User: The target is a MobA/MobL domain-containing protein from the Terrabacteria group, possibly just one domain of it: MALFHLSVTQTKRSAGQSAIASAAYRAGERLYSEYYGEYSDYTRKGGVICSDILLPSHAPPEYADRQTLWNAVEKAERGKNAQLAYSFDIALQNEFSLEENIALARRFLLENFVSRGMVVDFAVHQPDWEDGGIPNPHFHVLCPIRPHRAGR

The starting binder is a nanobody: EVQLVESGGGTVQPGGSLRLSCEVSGTIDIILSMGWDRQAPGKQRELVATIILGIILIYADSVKGRFAISRDKDKNTVYLEMNNLKPEDTAVYYCDVSQLRPDGIDIERSWGQGTQVTVSS

Folding the sequences together gives this model.
């Protein structure tokens, strides 16, 4: 049995996918897409434990704002067939506490993604149990396909 | 492309110990997992142990408590300490690495050539 699931997918404009909608869903937020002229509102979504944007040292500091970041990504990528981001989903079951898993995942992202100049928008979901089942936390990572650097 | 170099295999008596090593070199991007599979004659390849995201250790039930996986991230080397070996552990052991390739937006899996472990009386 896989106690661990890992997948990578892409957010593609040609598939009608929105990076703003994806980021809003993962973070449980309401974000406006300048490209589509519409809001994606997931503020009533349950089970979002935390979310954060991790920036490399030379990234524009305004990219710490989720709406600003993902609108910049959508604006920078041209054409209806643009590939905007990849998502990296991890479903974990292990003996570590939720807090320990979050700390270790954050360290992994800093050491392996951010250190390479990548911007990371991650969220941790812990769905509520339905019939007294044990929650299975999920780590959702959304990364722009292009590196972003201030002044570069 | 990556190169995986396994070492440490051999023949031991039941109850003995071996330590396998796998050094990963070449074009290394974001390592998602490092670990060991094995294949005995006439059997399907099976997972033995893996380290996921550098921190989460997963073992096959048949080796829990007897095998220990670890890594040296400075050398991109993964180890498998095998203790209390049994004849059913006889197999070719393969080092296995999965990486995220950011430029290609792809998960690439790579295996080594394998190292023979034989547990016999």
């Amino acid at each position: 049995m896989a106690l661990f699931h890992l997948s990578v997918t892409q957010t593609k404009r040609s598939a009608g996918q929105s990076a703003i909608a994806s980021a809003a869903y993962r973070a449980g937020e309401r974000l406006y897409s300048e490209y589509y002229g519409e809001y994606s509102d997931y503020t009533r979504k349950g089970g979002v434990i935390c979310s954060d944007i991790l920036l490399p040292s030379h990234a524009p500091p305004e990219y710490a704002d989720r709406q600003t970041l993902w609108n910049a990504v959508e604006k920078a990528e041209r054409g209806k067939n643009a590939q905007l981001a990849y998502s990296f989903d991890i479903a974990l079951q292990n003996e570590f506490s939720l807090e320990e898993n979050i700390a270790l995942a954050r360290r992994f992202l800093l050491e392996n993604f951010v250190s390479r100049g990548m911007v990371v928008d991650f969220a941790v979901h812990q769905p509520d149990w339905e019939d007294g089942g044990i929650p299975n936390p999920h780590f959702h990572v959304l990364c722009p396909i292009r590196p972003h650097r201030a002044g570069r | 492309e990556v190169q995986l170099v396994e070492s440490g295999g051999g023949t031991v008596q039941p109850g003995g110990s071996l330590r396998l090593s796998c050094e990963v070199s070449g074009t290394i991007d974001i390592i998602l997992s490092m670990g060991w599979d094995r294949q005995a004659p006439g059997k399907q390849r099976e997972l033995v142990a893996t380290i996921i995201l550098g921190i989460i250790l997963i073992y096959a039930d048949s080796v829990k408590g007897r095998f220990a996986i670890s890594r040296d991230k400075d050398k991109n080397t993964v180890y498998l300490e095998m203790n209390n070996l049994k004849p059913e552990d006889t197999a070719v052991y393969y080092c296995d690495v999965s990486q995220l390739r950011p430029d290609g937006i792809d998960i690439e899996r790579s295996w080594g050539q394998g190292t023979q472990v034989t547990v016999s009386s």

How does it sit?

Model: All structures and binding outcomes here are computed, not measured. Numbering runs sequentially along each chain, without an antibody scheme.

The interface is mostly hydrophobic. In CDR1, D29 makes a backbone hydrogen bond to target R116, I30 rests on the same helix, and L32 meets target L6 and F88. CDR2 covers target F4, I90, L92, L104 and F108. CDR3 reaches strand residues including V8, Q10 and Y86, plus F113 and M118. Each variant is compared with the incumbent, the best design so far.

User: Is I28Y with L32W a gain-of-binding variant?

Model: No, it is predicted to lose binding, so the start remains the incumbent. In CDR1, I28 only grazes target R116, while L32 lies against L6 and F88. The variant has no reliable pose. Tryptophan may crowd the site, but either mutation could be responsible.

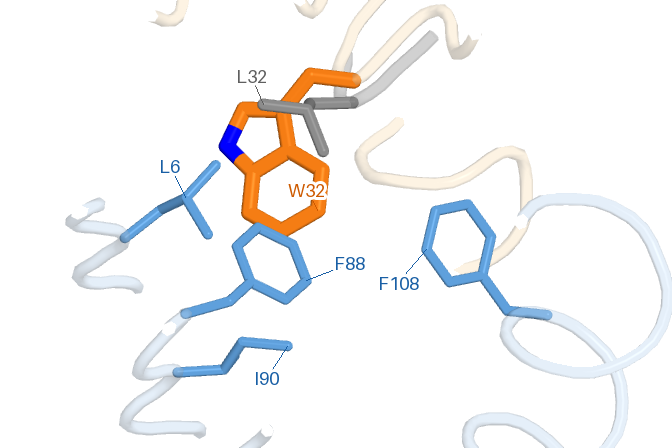
L32W, laid onto the starting pose near target L6, F88, I90 and F108, with the old side chain gray, the new one orange and target residues blue. Here and below, any dashes link polar atoms that lie close in one sampled model; the text follows the consensus of the predictions, so the two can differ.

User: Imagine changing only I58K. How does affinity compare?

Model: Predicted affinity is higher, and K58 is carried forward. This CDR2 position trades contact with target F4 for contact with L3 and a hydrogen bond to the Q93 backbone. Lysine's greasy stem and polar tip plausibly suit this mixed surface.

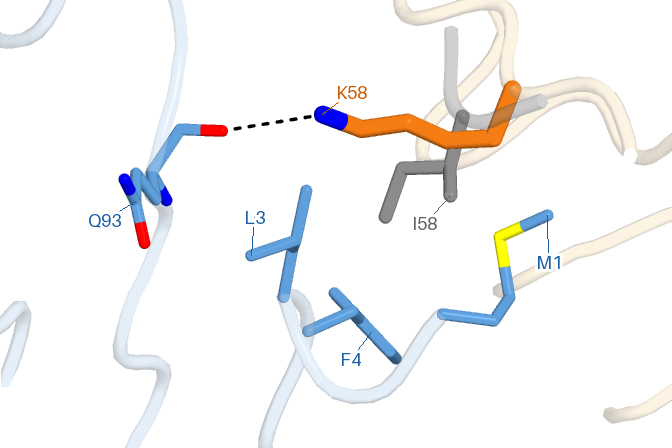
I58K with target M1, L3, F4 and Q93.

User: L100F: keep or toss?

Model: Keep, as modelled binding improves. In CDR3, L100 touches target V8, F88 and F113. Phenylalanine retains these and adds Y86, while binder I56 picks up target L104. The larger ring probably fills this aromatic patch more completely.

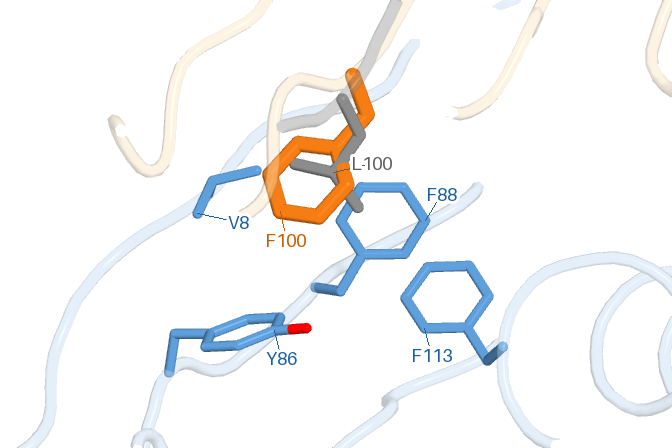
L100F with target V8, Y86, F88 and F113.

User: Does L32Y with P102L gain or lose affinity?

Model: It gains predicted affinity and becomes the incumbent. Y32 touches target L6, as leucine does. In CDR3, P102 meets only M118, whereas leucine also reaches Y86 and F88, perhaps by extending farther over their rings.

The pose shifts too. Binder D29 gains a salt bridge to R116 and L53 gains I90 and L104, while I30 loses F108 and N112 and I56 loses L92. Neither mutation can take sole credit.

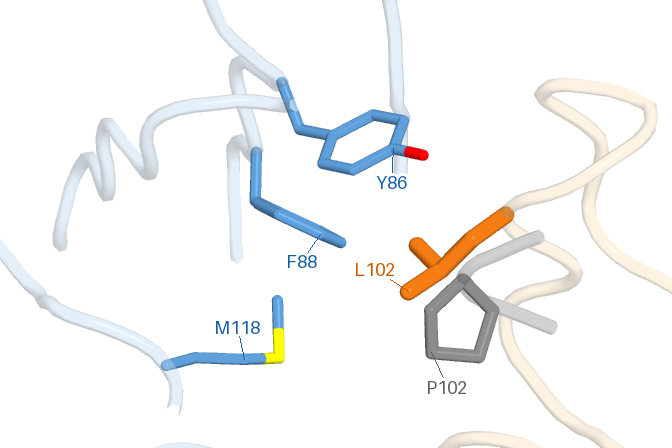
P102L with target Y86, F88 and M118.

User: Should Y32S count as a gain in binding?

Model: No, predicted binding falls, and Y32 stays. Tyrosine rests on target L6, which serine hardly reaches. The small polar side chain likely leaves that hydrophobic surface poorly covered.

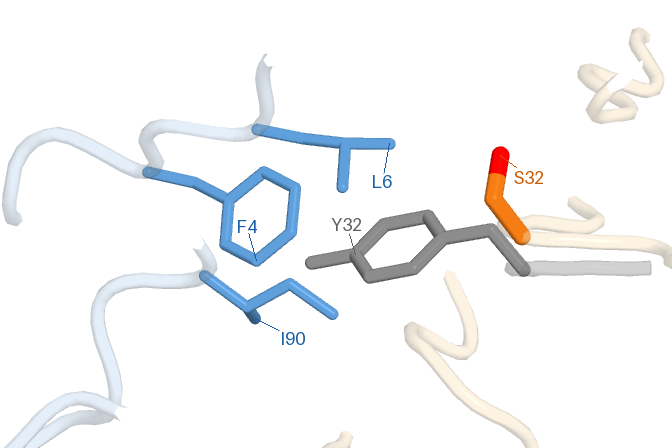
Y32S with target F4, L6 and I90.

User: Suppose the incumbent carries Y32T and I55V. How does it compare?

Model: Expected affinity is lower, so both are dropped. T32 keeps target L6 and adds F4, and V55 in CDR2 keeps L104. Elsewhere, binder I30 and I56 gain contacts, but the D29 salt bridge goes, along with I30 against R116 and L53 against I90. The smaller side chains may let the loops settle less favorably.

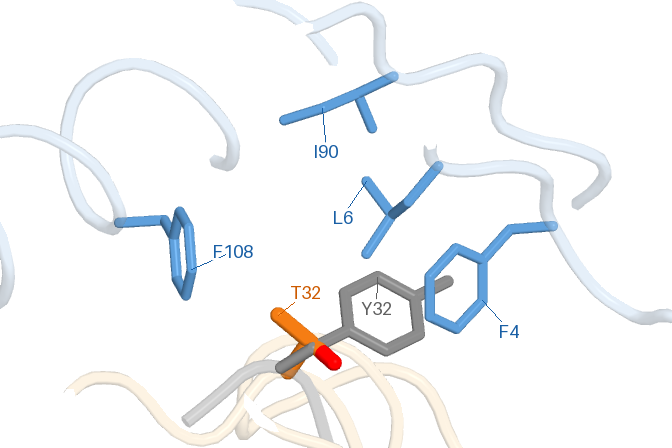
Y32T with target F4, L6, I90 and F108.

User: Keep or toss Y32A with L53S?

Model: Toss, since predicted binding is far worse. Y32 covers target L6, and L53 in CDR2 sits among I90, L104 and F108. The variant has no dependable pose. Trimming both plausibly removes too much hydrophobic surface, though their shares cannot be separated.

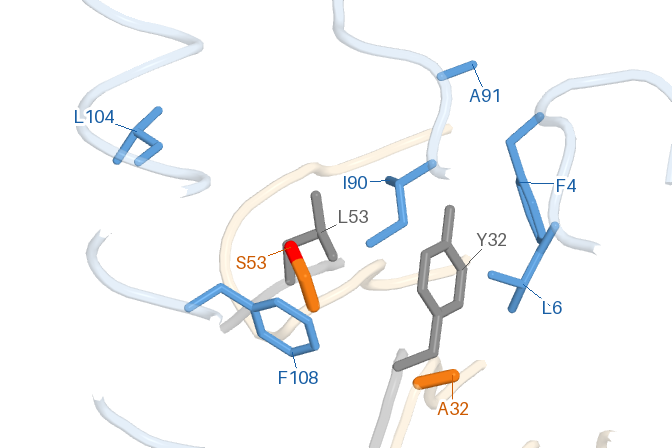
L53S and Y32A with target F4, L6, I90, A91, L104 and F108.

User: Is affinity gained or lost with L53Y and I107L?

Model: The prediction is a large loss, and the incumbent stands. L53 occupies its hydrophobic cluster, while I107 in CDR3 lies along target L6 and S7. No convincing placement emerges for the variant. Tyrosine may be too bulky for the cluster, but the altered branching at 107 could also matter.

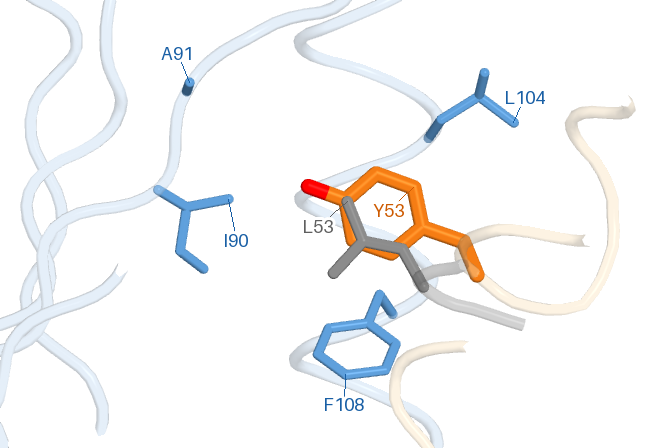
L53Y with target I90, A91, L104 and F108.

User: Is I105V with D106R a gain-of-binding variant?

Model: Yes, it is predicted to gain binding, and both are carried forward. In CDR3, V105 touches target V8, T9, Q10 and Y86, just like isoleucine. Position 106 only brushes V8 with either side chain. These contacts do not explain the gain.

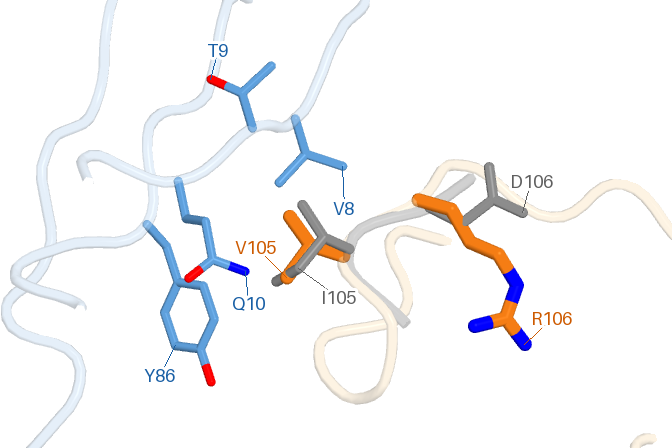
I105V and D106R with target V8, T9, Q10 and Y86.

User: Picture a version with D29A and I30P. How would it bind?

Model: Far more weakly, by prediction, so neither is kept. D29 holds target R116 through a salt bridge and a backbone hydrogen bond, and I30 leans on F113. The variant's pose is too uncertain to read. Alanine removes the charge and proline restricts the backbone, so either could unsettle CDR1.

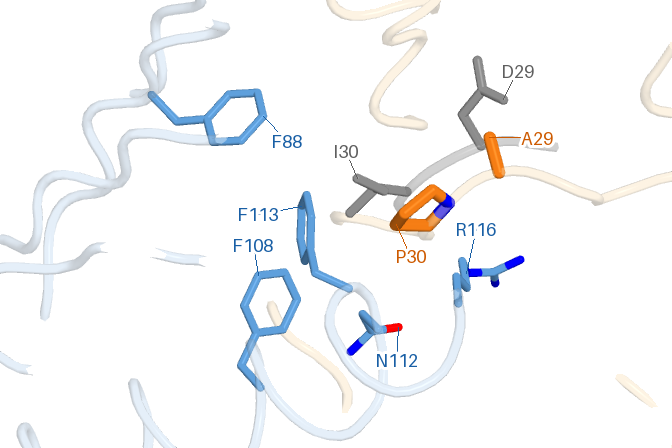
I30P and D29A with target F88, F108, N112, F113 and R116.

User: F100Y: worth keeping?

Model: No, modelled binding worsens, and F100 stays. In this incumbent, F100 contacts target L6, V8, F88 and I90. Tyrosine keeps them all, adding S7 and a hydrogen bond to the D89 backbone. Binder I30 gains F108, but L53 loses I90. The new bond may not repay the cost of fitting a hydroxyl into a greasy site.

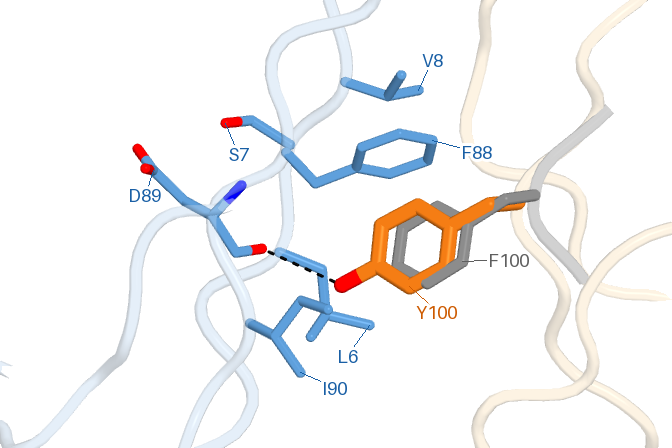
F100Y with target L6, S7, V8, F88, D89 and I90.

User: Which way does affinity move with F100I and L102M?

Model: Sharply down in the prediction, so both are discarded. I100 keeps target L6 and F88 but loses V8 and I90, while M102 matches leucine's contacts with Y86, F88 and M118. Binder I30 and I52 gain contacts, but the D29 salt bridge disappears and I107 leaves S7. Losing the ring is the likelier cause, though it is not isolated.

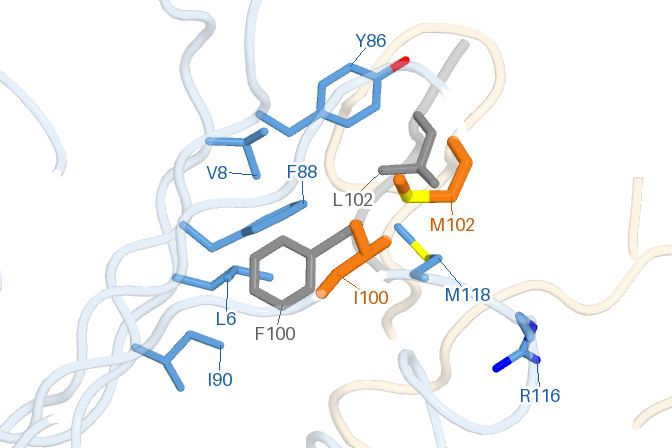
F100I and L102M with target L6, V8, Y86, F88, I90, R116 and M118.

User: Does K58R with V105T count as a gain?

Model: No, predicted binding is about the same, and the incumbent remains. K58 now hydrogen-bonds to target Q93 and forms a salt bridge with E95, and arginine does both. T105 gives up Y86 but gains a hydrogen bond to Q10, possibly an even trade.

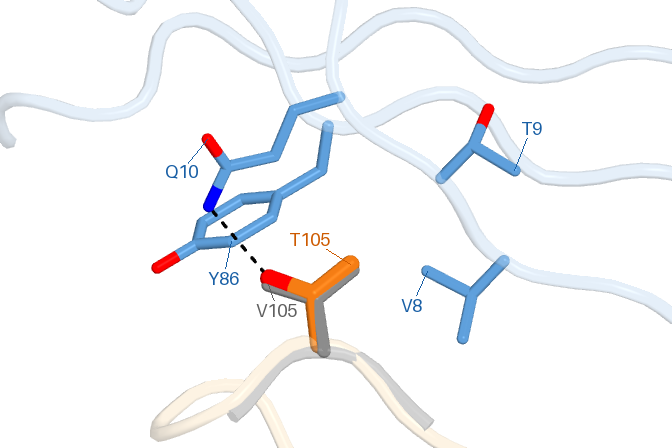
V105T with target V8, T9, Q10 and Y86.

User: Imagine Y32S on this newer incumbent. How does affinity compare?

Model: Predicted affinity is far lower, so Y32 stays. Here tyrosine spans target L3, L6 and I90, while serine touches only F4. Binder I30 gains N112 and I52 gains F4, but L102 loses F88. Serine again seems too small to cover the patch.

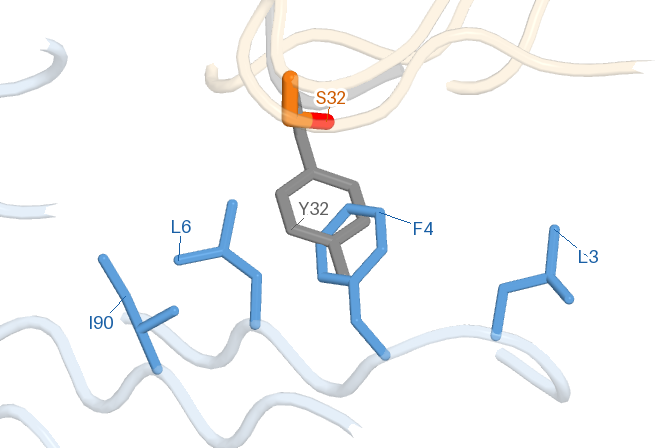
Y32S with target L3, F4, L6 and I90.

User: Y32F: keep or toss?

Model: Toss, as computed binding is much worse. Phenylalanine keeps target L6 but exchanges L3 and I90 for F88 and F108. Despite new contacts from binder I30, L47 and T50, the D29 salt bridge breaks, and both L53 and F100 lose I90. Without its hydroxyl, the ring may settle deeper and disturb its neighbors, although no hydrogen bond from Y32 is evident.

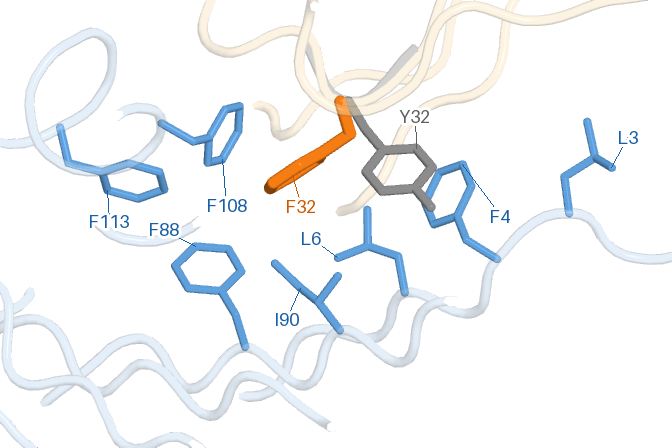
Y32F with target L3, F4, L6, F88, I90, F108 and F113.

User: Does I55R with R106H gain or lose affinity?

Model: It gains in the prediction, and both are kept. R55 preserves isoleucine's contacts with target L104 and R107 and adds a salt bridge to E111, which may outweigh the nearby positive charge of R107. H106, like arginine, just skims V8. Binder L102 also gains a backbone hydrogen bond to Y86. The salt bridge is a plausible cause, but the mutations are only seen together.

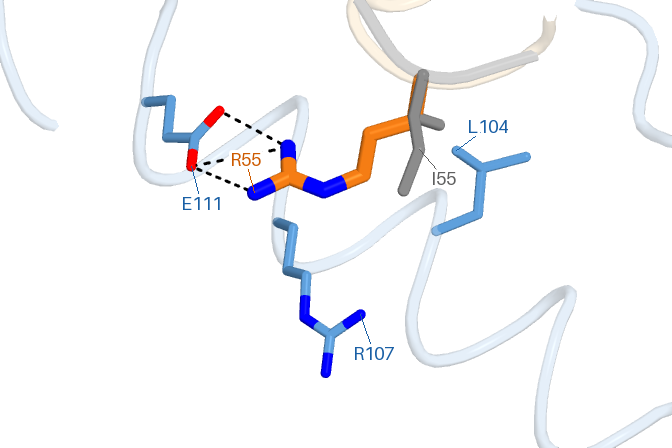
I55R with target L104, R107 and E111.

User: Which design is best overall?

Model: That one, predicted to bind far better than the start, with a confidently modelled interface. It carries L32Y, I55R, I58K, L100F, P102L, I105V and D106H.

Its sequence is: EVQLVESGGGTVQPGGSLRLSCEVSGTIDIIYSMGWDRQAPGKQRELVATIILGRILKYADSVKGRFAISRDKDKNTVYLEMNNLKPEDTAVYYCDVSQFRLDGVHIERSWGQGTQVTVSS

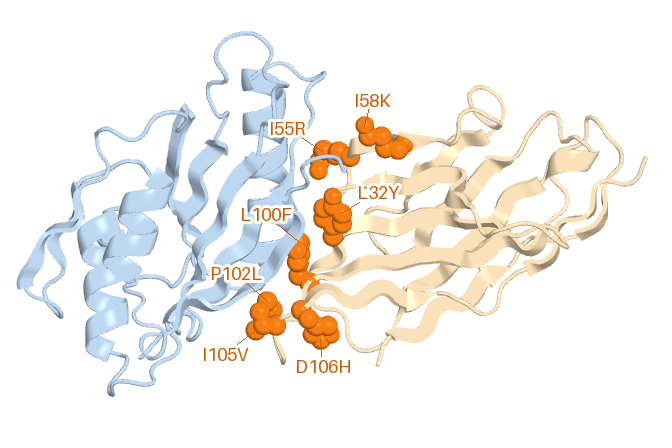
The final complex, with the target pale blue, the binder pale orange and side chains that differ from the start as orange spheres.

User: What does this target want from a binder?

Model: The predictions favor well-fitted hydrophobic side chains flanked by complementary charges. The clearest preferences are phenylalanine at binder position 100, against target L6, V8, F88 and I90, and tyrosine at 32, over L6. With less direct evidence, they favor L53 among target I90, L104 and F108, L102 on Y86 and M118, I30 on F113, and V105 and I107 along the strand from L6 to Q10.

Around that core, they favor an acid at 29 for target R116, a long basic side chain at 58 for Q93 and E95, and probably arginine at 55 for E111. Position 106 makes little contact.

They disfavor shrinking 32, and swapping phenylalanine and tyrosine at either 32 or 100. Paired changes also warn against a smaller residue at 100, resizing 53, or altering 29 and 30 together. An extra hydrogen bond or contact does not guarantee better predicted binding, especially when neighboring contacts are lost.